Side chains at the interface of a minibinder and a bacterial Aha1-like protein

The target is a bacterial protein containing an Activator of Hsp90 ATPase homologue 1/2-like C-terminal domain: MNSTHTATPEFSITRTFDVPRELVWRAWTEEDQLAQWLRPFGVSTDSVAFDVRVGGRYSYTMTNDETGETFPTGGVFLEVEPMDRLVFTWGEPDAPVETAPVITLTFVANEPARTELVFHLRGFEGRPGDGFVYDGWDEALRNFGRHLAGEPLA

The starting binder has 63 residues: MLTRYELFNELARRFREAIERGDLEGAEEALREIAERLPSPSSYIPSRLKRRREERLERLRRR

Predicted complex (target, then binder):
């Protein structure tokens, strides 16, 4: 066993929503929905453009509400399986596909009005509470849940 | 050749390890390097997340 080699860092977040899978899928693939929820707390998102097809590109710009600093974000869709699976790179909009982090979303509906979303990110290490990428996506997924429920976002 | 994402992960790891061992100077340097060399859009942007990191540093400072 060689302890000096490191595996590619990764983490997952799993959430369950009391809505049908189609609504979860549409909230992840429709620009007008993404523009509302796709943000951590205290962040505004604009310039949302999503071409949801294999090889399609997407982008959005996050702005820190306190400081005004902007962060262009985006990637390329690698797999698009409606209501089942969505795989795309995530990071800087022009990051090379070969090295960019990759998000895999899995949509599981064991009951008609309830959906489990598995969010997996390969390319970043993350732990709850550390103030890095894990916590950012955890906050965004909390806003996602509020969006699905018709509640005000944080 | 280290990508900017791999470099971010290394600096984030240095921060966590410095906090765990009580190394305030090391923890501060790791966050400074991230800010100066690698403005990552998602790991950095929300003031809440930045404050969470600063709270960890502050707890270390009080020891």
């Amino acid at each position: 066993m060689n302890s000096t080699h490191t595996a590619t860092p990764e983490f997952s977040i799993t959430r369950t929503f009391d809505v049908p899978r189609e609504l979860v899928w549409r909230a992840w693939t429709e620009e007008d929905q993404l523009a509302q929820w796709l943000r951590p707390f205290g962040v505004s998102t604009d310039s949302v453009a999503f071409d949801v097809r294999v090889g399609g590109r997407y982008s959005y710009t996050m702005t820190n509400d306190e400081t005004g600093e902007t962060f262009p974000t985006g990637g390329v869709f690698l797999e698009v399986e409606p209501m089942d699976r969505l795989v795309f790179t995530w990071g800087e909009p022009d990051a090379p596909v070969e090295t960019a982090p990759v998000i895999t979303l899995t949509f599981v509906a064991n009951e008609p009005a309830r959906t489990e979303l598995v969010f997996h990110l390969r390319g970043f290490e993350g732990r709850p509470g550390d103030g890095f990428v894990y916590d950012g996506w955890d906050e965004a997924l909390r806003n996602f849940g509020r969006h699905l429920a018709g509640e005000p976002l944080a | 050749m280290l990508t900017r994402y791999e470099l971010f992960n290394e600096l984030a790891r240095r921060f966590r390890e410095a906090i765990e061992r009580g190394d305030l100077e090391g923890a501060e340097e790791a966050l400074r390097e991230i800010a100066e060399r690698l403005p990552s859009p998602s790991s950095y942007i929300p003031s809440r997340l930045k404050r969470r990191r600063e709270e960890r540093l502050e707890r270390l400072r009080r020891r």

The site on the target combines strands around Met62 and Phe71, loops carrying Trp90, Phe124 and Phe132, and a helix bearing Asp135 and Glu139. The binder meets it mainly with its first and third helices and the stretch leading into its fourth. All structures and outcomes here are model predictions, plausible but untested by experiment.

Every swap is in the binder. Each variant is compared with the baseline, the best design so far.

Does the variant with Arg48 to Met, Leu49 to Gly and Lys50 to Phe bind less well than the starting design? Prediction: no, it binds better, and becomes the baseline. In the loop before the fourth helix, Arg48 gives up a salt bridge to target Glu139, while Met48 nestles among Pro40, Met62, Trp90, Gly136 and Trp137. Gly49 only grazes the surface where leucine rested. Phe50 lies against target Gly42, Val43, Asn64 and Glu66, whereas lysine had no lasting partner. The pose shifts. Added nonpolar burial probably helps, though this variant cannot apportion the credit.

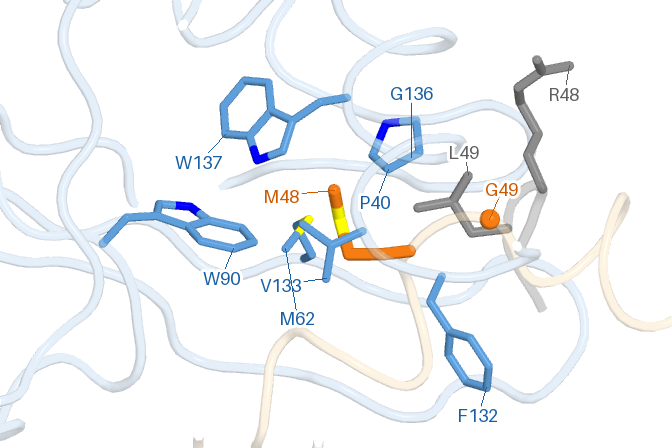
Arg48 to Met and Leu49 to Gly near target Met62, Trp90 and Trp137, with the old binder overlaid on the new pose, old side chains gray, new ones orange and target residues blue. Each close-up shows one of several predicted models, with close polar atoms joined by dashes; the text goes by what most predictions agree on, which may be fewer bonds.

Does Arg4 to Asn make the binder less effective? Prediction: no, it is about equally effective, and the baseline stays. Arg4, in the first helix, forms a salt bridge with target Glu92, while asparagine makes no sustained contact. That charge pair apparently adds little.

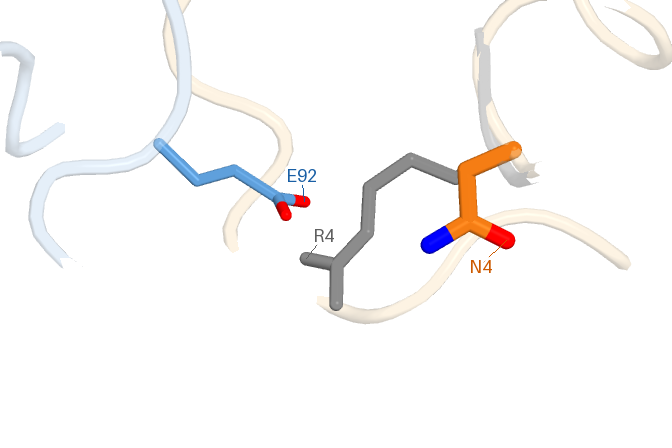
Arg4 to Asn beside target Glu92.

Would the Pro46 to Met variant be preferred over the baseline? Prediction: yes, it binds better, and is carried forward. Both residues meet target Phe71 from the third helix. Binder Pro41 gains contact with target Glu92, while binder Tyr44 leaves Thr73. Flexible methionine may fit the aromatic ring better, but the contacts do not settle why.

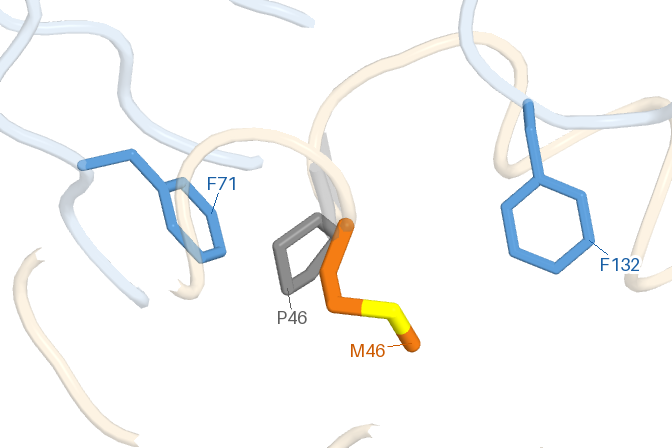
Pro46 to Met with target Phe71 and Phe132.

Does Arg53 to Phe help the binder stick to the target? Prediction: no, binding is far worse. From the fourth helix, Arg53 lies against target Gly131 and Phe132 and hydrogen-bonds to the Gly131 backbone. Phenylalanine keeps the packing but cannot make that bond. The pose shifts, and binder Tyr44 loses target Trp90 and Gly91, suggesting that the bond helps seat the binder.

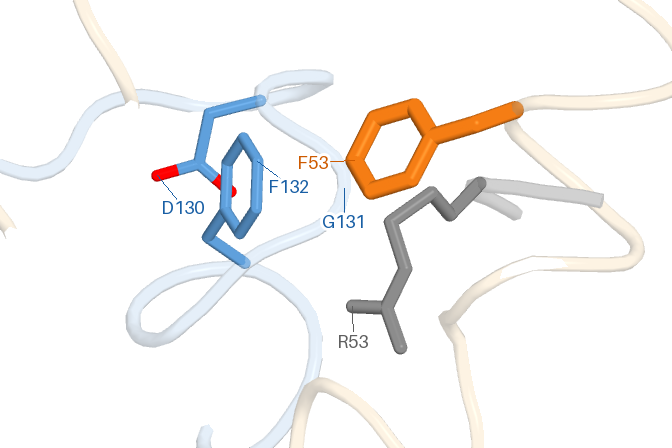
Arg53 to Phe beside target Asp130, Gly131 and Phe132.

True or false: with Ala12 to Ser, Phe15 to His and Glu54 to Tyr, the binder no longer matches the baseline. Prediction: true, it binds far less well. Positions 12 and 15 in the first helix still touch target Phe132, but more polar side chains probably suit its ring poorly. Tyr54 removes a like-charge encounter with target Glu66 without finding a partner. The pose moves, and binder Tyr44 again leaves target Trp90 and Gly91.

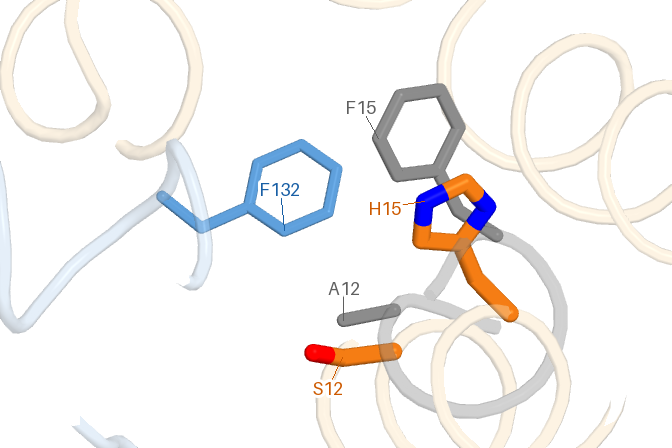
Phe15 to His and Ala12 to Ser around target Phe132.

Which way does binding move with Tyr44 to Pro, Gly49 to Ala and Leu60 to Arg? Prediction: sharply downward. Tyr44, in the third helix, spans target Phe71, Trp90 and Gly91, whereas proline reaches only Thr73 and Gly91. Ala49 touches target Gly131 and Asp135, and position 60 stays clear of the interface. The lost aromatic packing is a likely cause, though it is not tested alone.

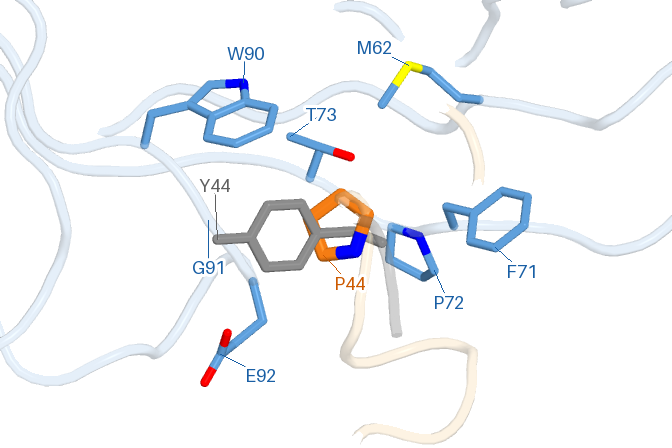
Tyr44 to Pro near target Phe71, Thr73, Trp90 and Gly91.

Does the Arg53 to Glu variant bind less well than the baseline? Prediction: yes, far less well, with no reliable placement on the target. Like phenylalanine, glutamate cannot donate arginine's hydrogen bond to target Gly131. Its negative charge may also be unwelcome near target Asp130.

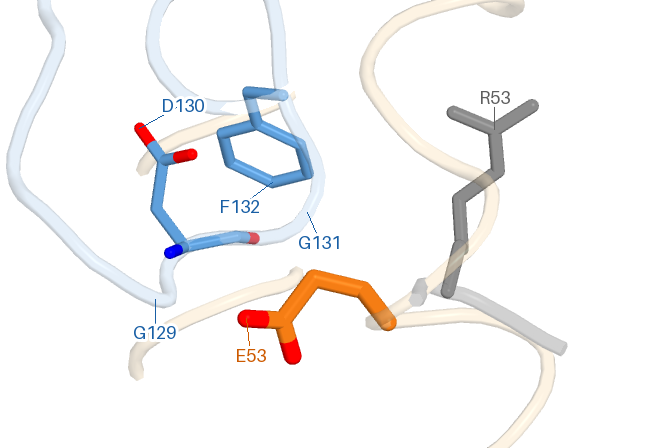
Arg53 to Glu by the target loop from Gly129 to Phe132.

Does Ala12 to Ile leave the binder less effective? Prediction: yes, less effective. Both side chains contact target Phe132, so no lost partner explains this. Branched isoleucine may crowd a space that suits alanine.

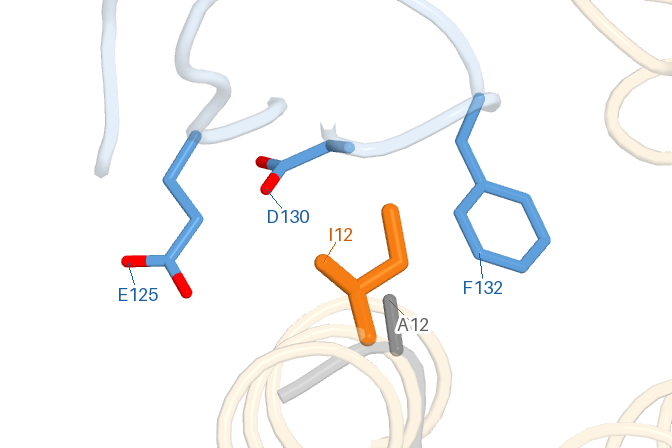
Ala12 to Ile near target Glu125, Asp130 and Phe132.

Would Phe50 to Arg be preferred for engaging the target? Prediction: no, the baseline binds better. At the start of the fourth helix, arginine hydrogen-bonds to target Asn64 and the Gly42 backbone and pairs with Glu66. However, the ring's contact with Val43 disappears, as do the salt bridges from binder Arg51 and Arg52 to target Glu66 and Asp135. The new polar bonds apparently fail to repay these losses.

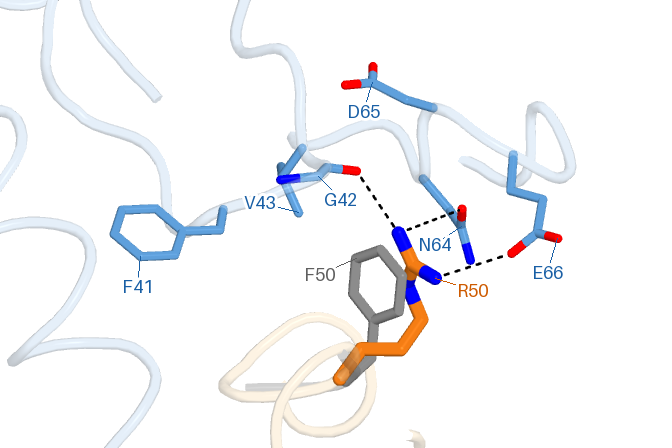
Phe50 to Arg with target Gly42, Val43, Asn64 and Glu66.

Do Tyr5 to Asn, Ala12 to Met and Arg53 to Asn improve the binder's grip? Prediction: no, binding is far worse, and no dependable pose emerges. The variant removes the first-helix ring resting on target Thr99, Ala100, Pro101 and Phe124, adds bulk beside Phe132, and shortens the side chain that reaches Gly131. Any of these could contribute.

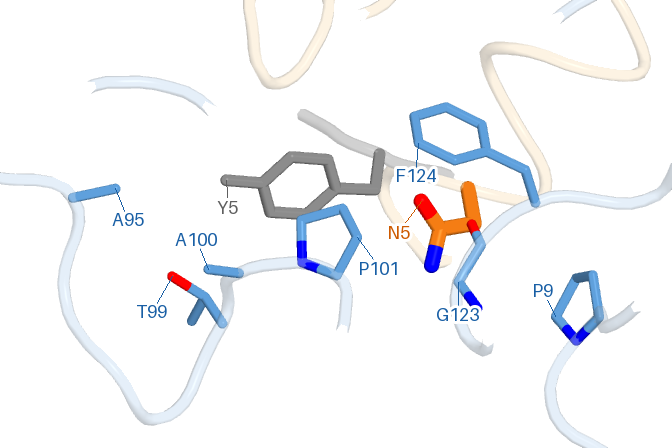
Tyr5 to Asn near target Ala100, Pro101 and Phe124.

True or false: with Ser42 to Ala, Met46 to Arg and Phe50 to Leu, binding falls below the baseline's. Prediction: true, it is weaker. Ala42 loses serine's hydrogen bond to target Glu92. Arg46 trades packing on Phe71 for a salt bridge with Glu69, and Leu50 retains only Asn64 from phenylalanine's patch. Again a new charge pair seems not to offset the lost contacts, although the swaps cannot be separated.

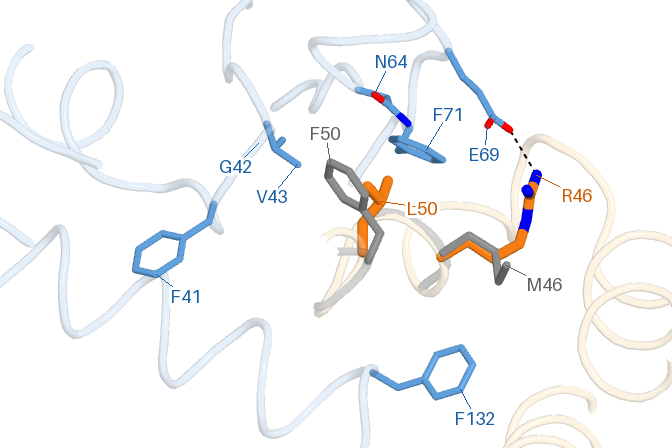
Phe50 to Leu and Met46 to Arg near target Val43, Asn64, Glu69 and Phe71.

In which direction does Met48 to Arg move binding? Prediction: steeply downward. Restoring the original residue vacates the target pocket lined by Pro40, Met62, Trp90, Gly136 and Trp137. Arginine rests on Phe41 instead, and the pose shifts. This single swap supports Met48 as an anchor, probably because an uncharged chain can enter a greasy pocket that disfavors a charge.

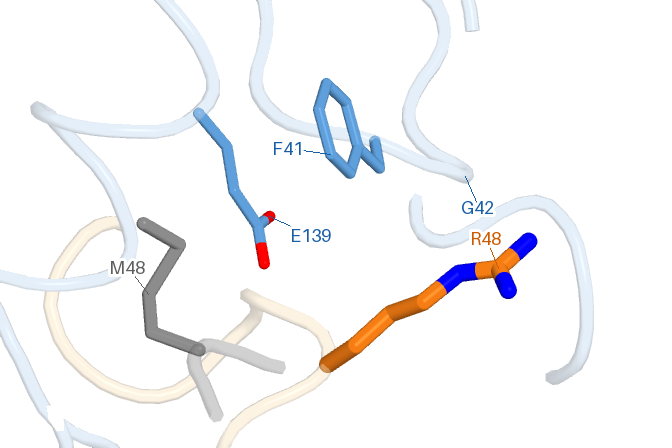
Met48 to Arg near target Phe41, Gly42 and Glu139, with the old binder overlaid on the new pose.

Does the variant with Arg13 to Asn, Ile34 to Ser and Arg52 to Gln bind less well? Prediction: yes, much less well, and its position is uncertain. In the baseline, Arg13 only brushes target Glu125, Ile34 contacts Phe132, and Arg52 lies on Gly131 and pairs with Asp135. Losing the nonpolar contact, the salt bridge or both could be responsible.

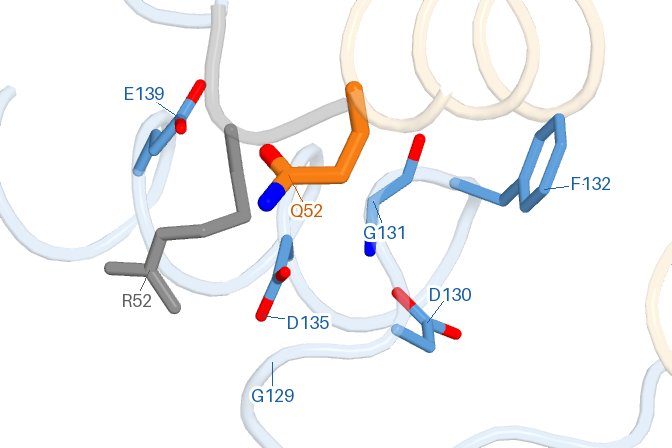
Arg52 to Gln near target Gly131, Phe132 and Asp135, with the variant overlaid on the baseline pose.

Does Ile34 to Gln make the binder less effective? Prediction: yes, far less effective, with no convincing docked arrangement. Ile34 reaches target Phe132 from the second helix. As with serine, a polar replacement may spoil the ring's nonpolar surroundings or the binder's own packing.

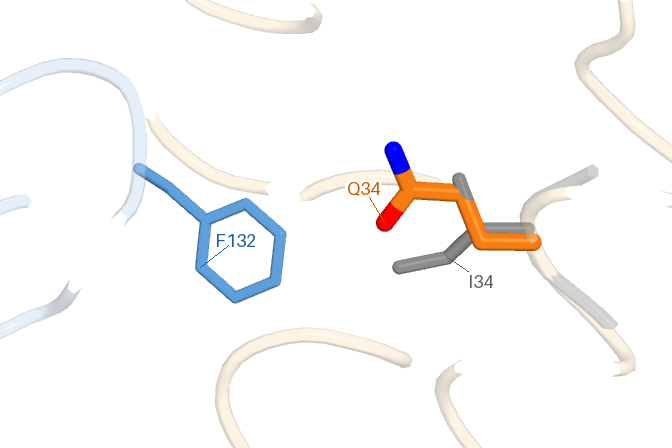
Ile34 to Gln beside target Phe132, with the variant overlaid on the baseline pose.

Would a variant with Phe8 to Tyr, Asn9 to Glu and Arg16 to Asn be preferred? Prediction: no, the baseline binds far better, and the variant finds no trustworthy pose. Along the first helix, Phe8 contacts target Phe124 and Phe132, Asn9 hydrogen-bonds to the backbone of Gly123 and Glu125, and Arg16 pairs with Glu125. A buried hydroxyl, a lost hydrogen-bond donor and added negative charge near Glu125 are all possible causes.

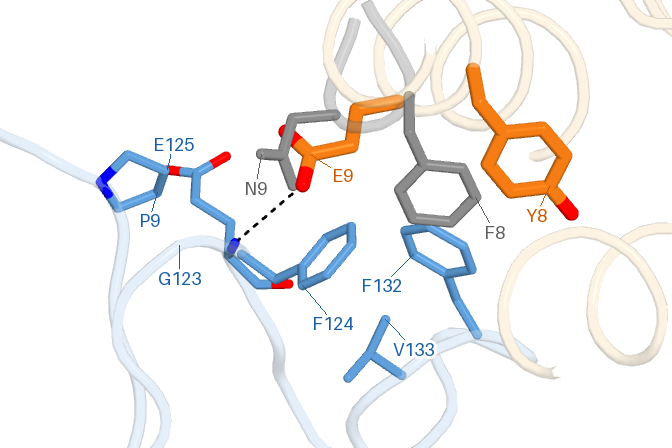
Asn9 to Glu and Phe8 to Tyr near target Gly123, Phe124, Glu125 and Phe132.

Do Arg16 to Tyr, Pro41 to Ala and Met48 to Leu make the binder stick better? Prediction: no, binding worsens. Tyr16 rests on target Arg127 and Asp130, removing a like-charge encounter but also the Glu125 salt bridge. Ala41 replaces packing on target Glu92 with a backbone hydrogen bond. Leu48 stays in the pocket and touches Val133 but misses Met62 and Trp137, so it may fill the space less well.

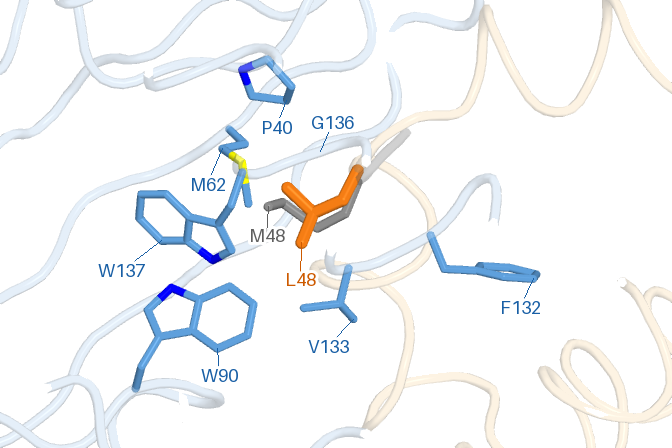
Met48 to Leu among target Pro40, Met62, Trp90, Val133 and Trp137.

True or false: with Ile45 to Pro, the binder no longer binds as well as the baseline. Prediction: false, it binds better, and becomes the baseline. Proline keeps target Phe124 and gives up Val133, but its neighbors gain. Binder Tyr44 adds target Thr73 and a hydrogen bond to the Trp90 backbone, and binder Met46 reaches Phe132. Proline's rigid ring may shape the short third helix to present them better.

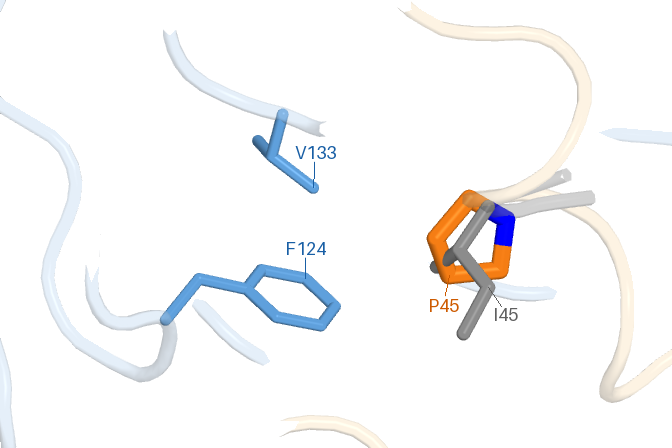
Ile45 to Pro beside target Phe124 and Val133.

The best design overall carries Pro45, Met46, Met48, Gly49 and Phe50. It is predicted to bind far better than the start, with a confidently modelled interface: MLTRYELFNELARRFREAIERGDLEGAEEALREIAERLPSPSSYPMSMGFRRREERLERLRRR

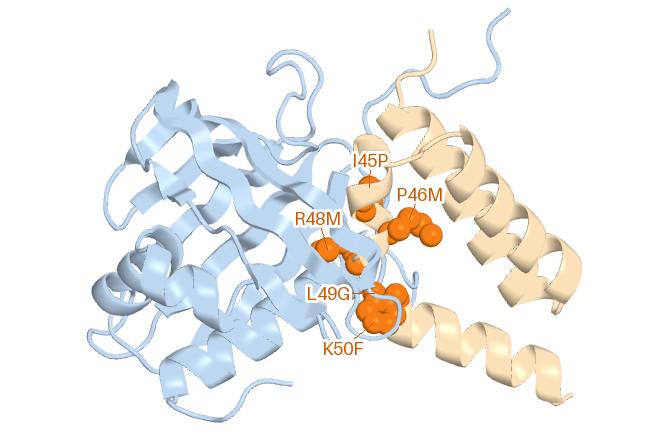
The whole final complex, with the target pale blue, the binder pale orange and side chains that differ from the start as orange spheres.

For this target, the predictions favor methionine at binder position 48 to fill the Trp90 pocket, phenylalanine at 50 across Val43 and Asn64, methionine at 46 on Phe71, and proline at 45. They favor nonpolar surroundings for target Phe132, including Ile34 and a small Ala12, and Arg53 to bond with the Gly131 backbone. Binder Tyr5, Phe8, Asn9, Phe15, Arg16, Tyr44 and Arg52 also look worth keeping, though they are changed only alongside other swaps.

The predictions argue against a charge at position 48, bulk at 12, polar groups at 34, and giving up Arg53. Trading broad packing for a new salt bridge also fares poorly, while the existing bridge from binder Arg4 appears dispensable.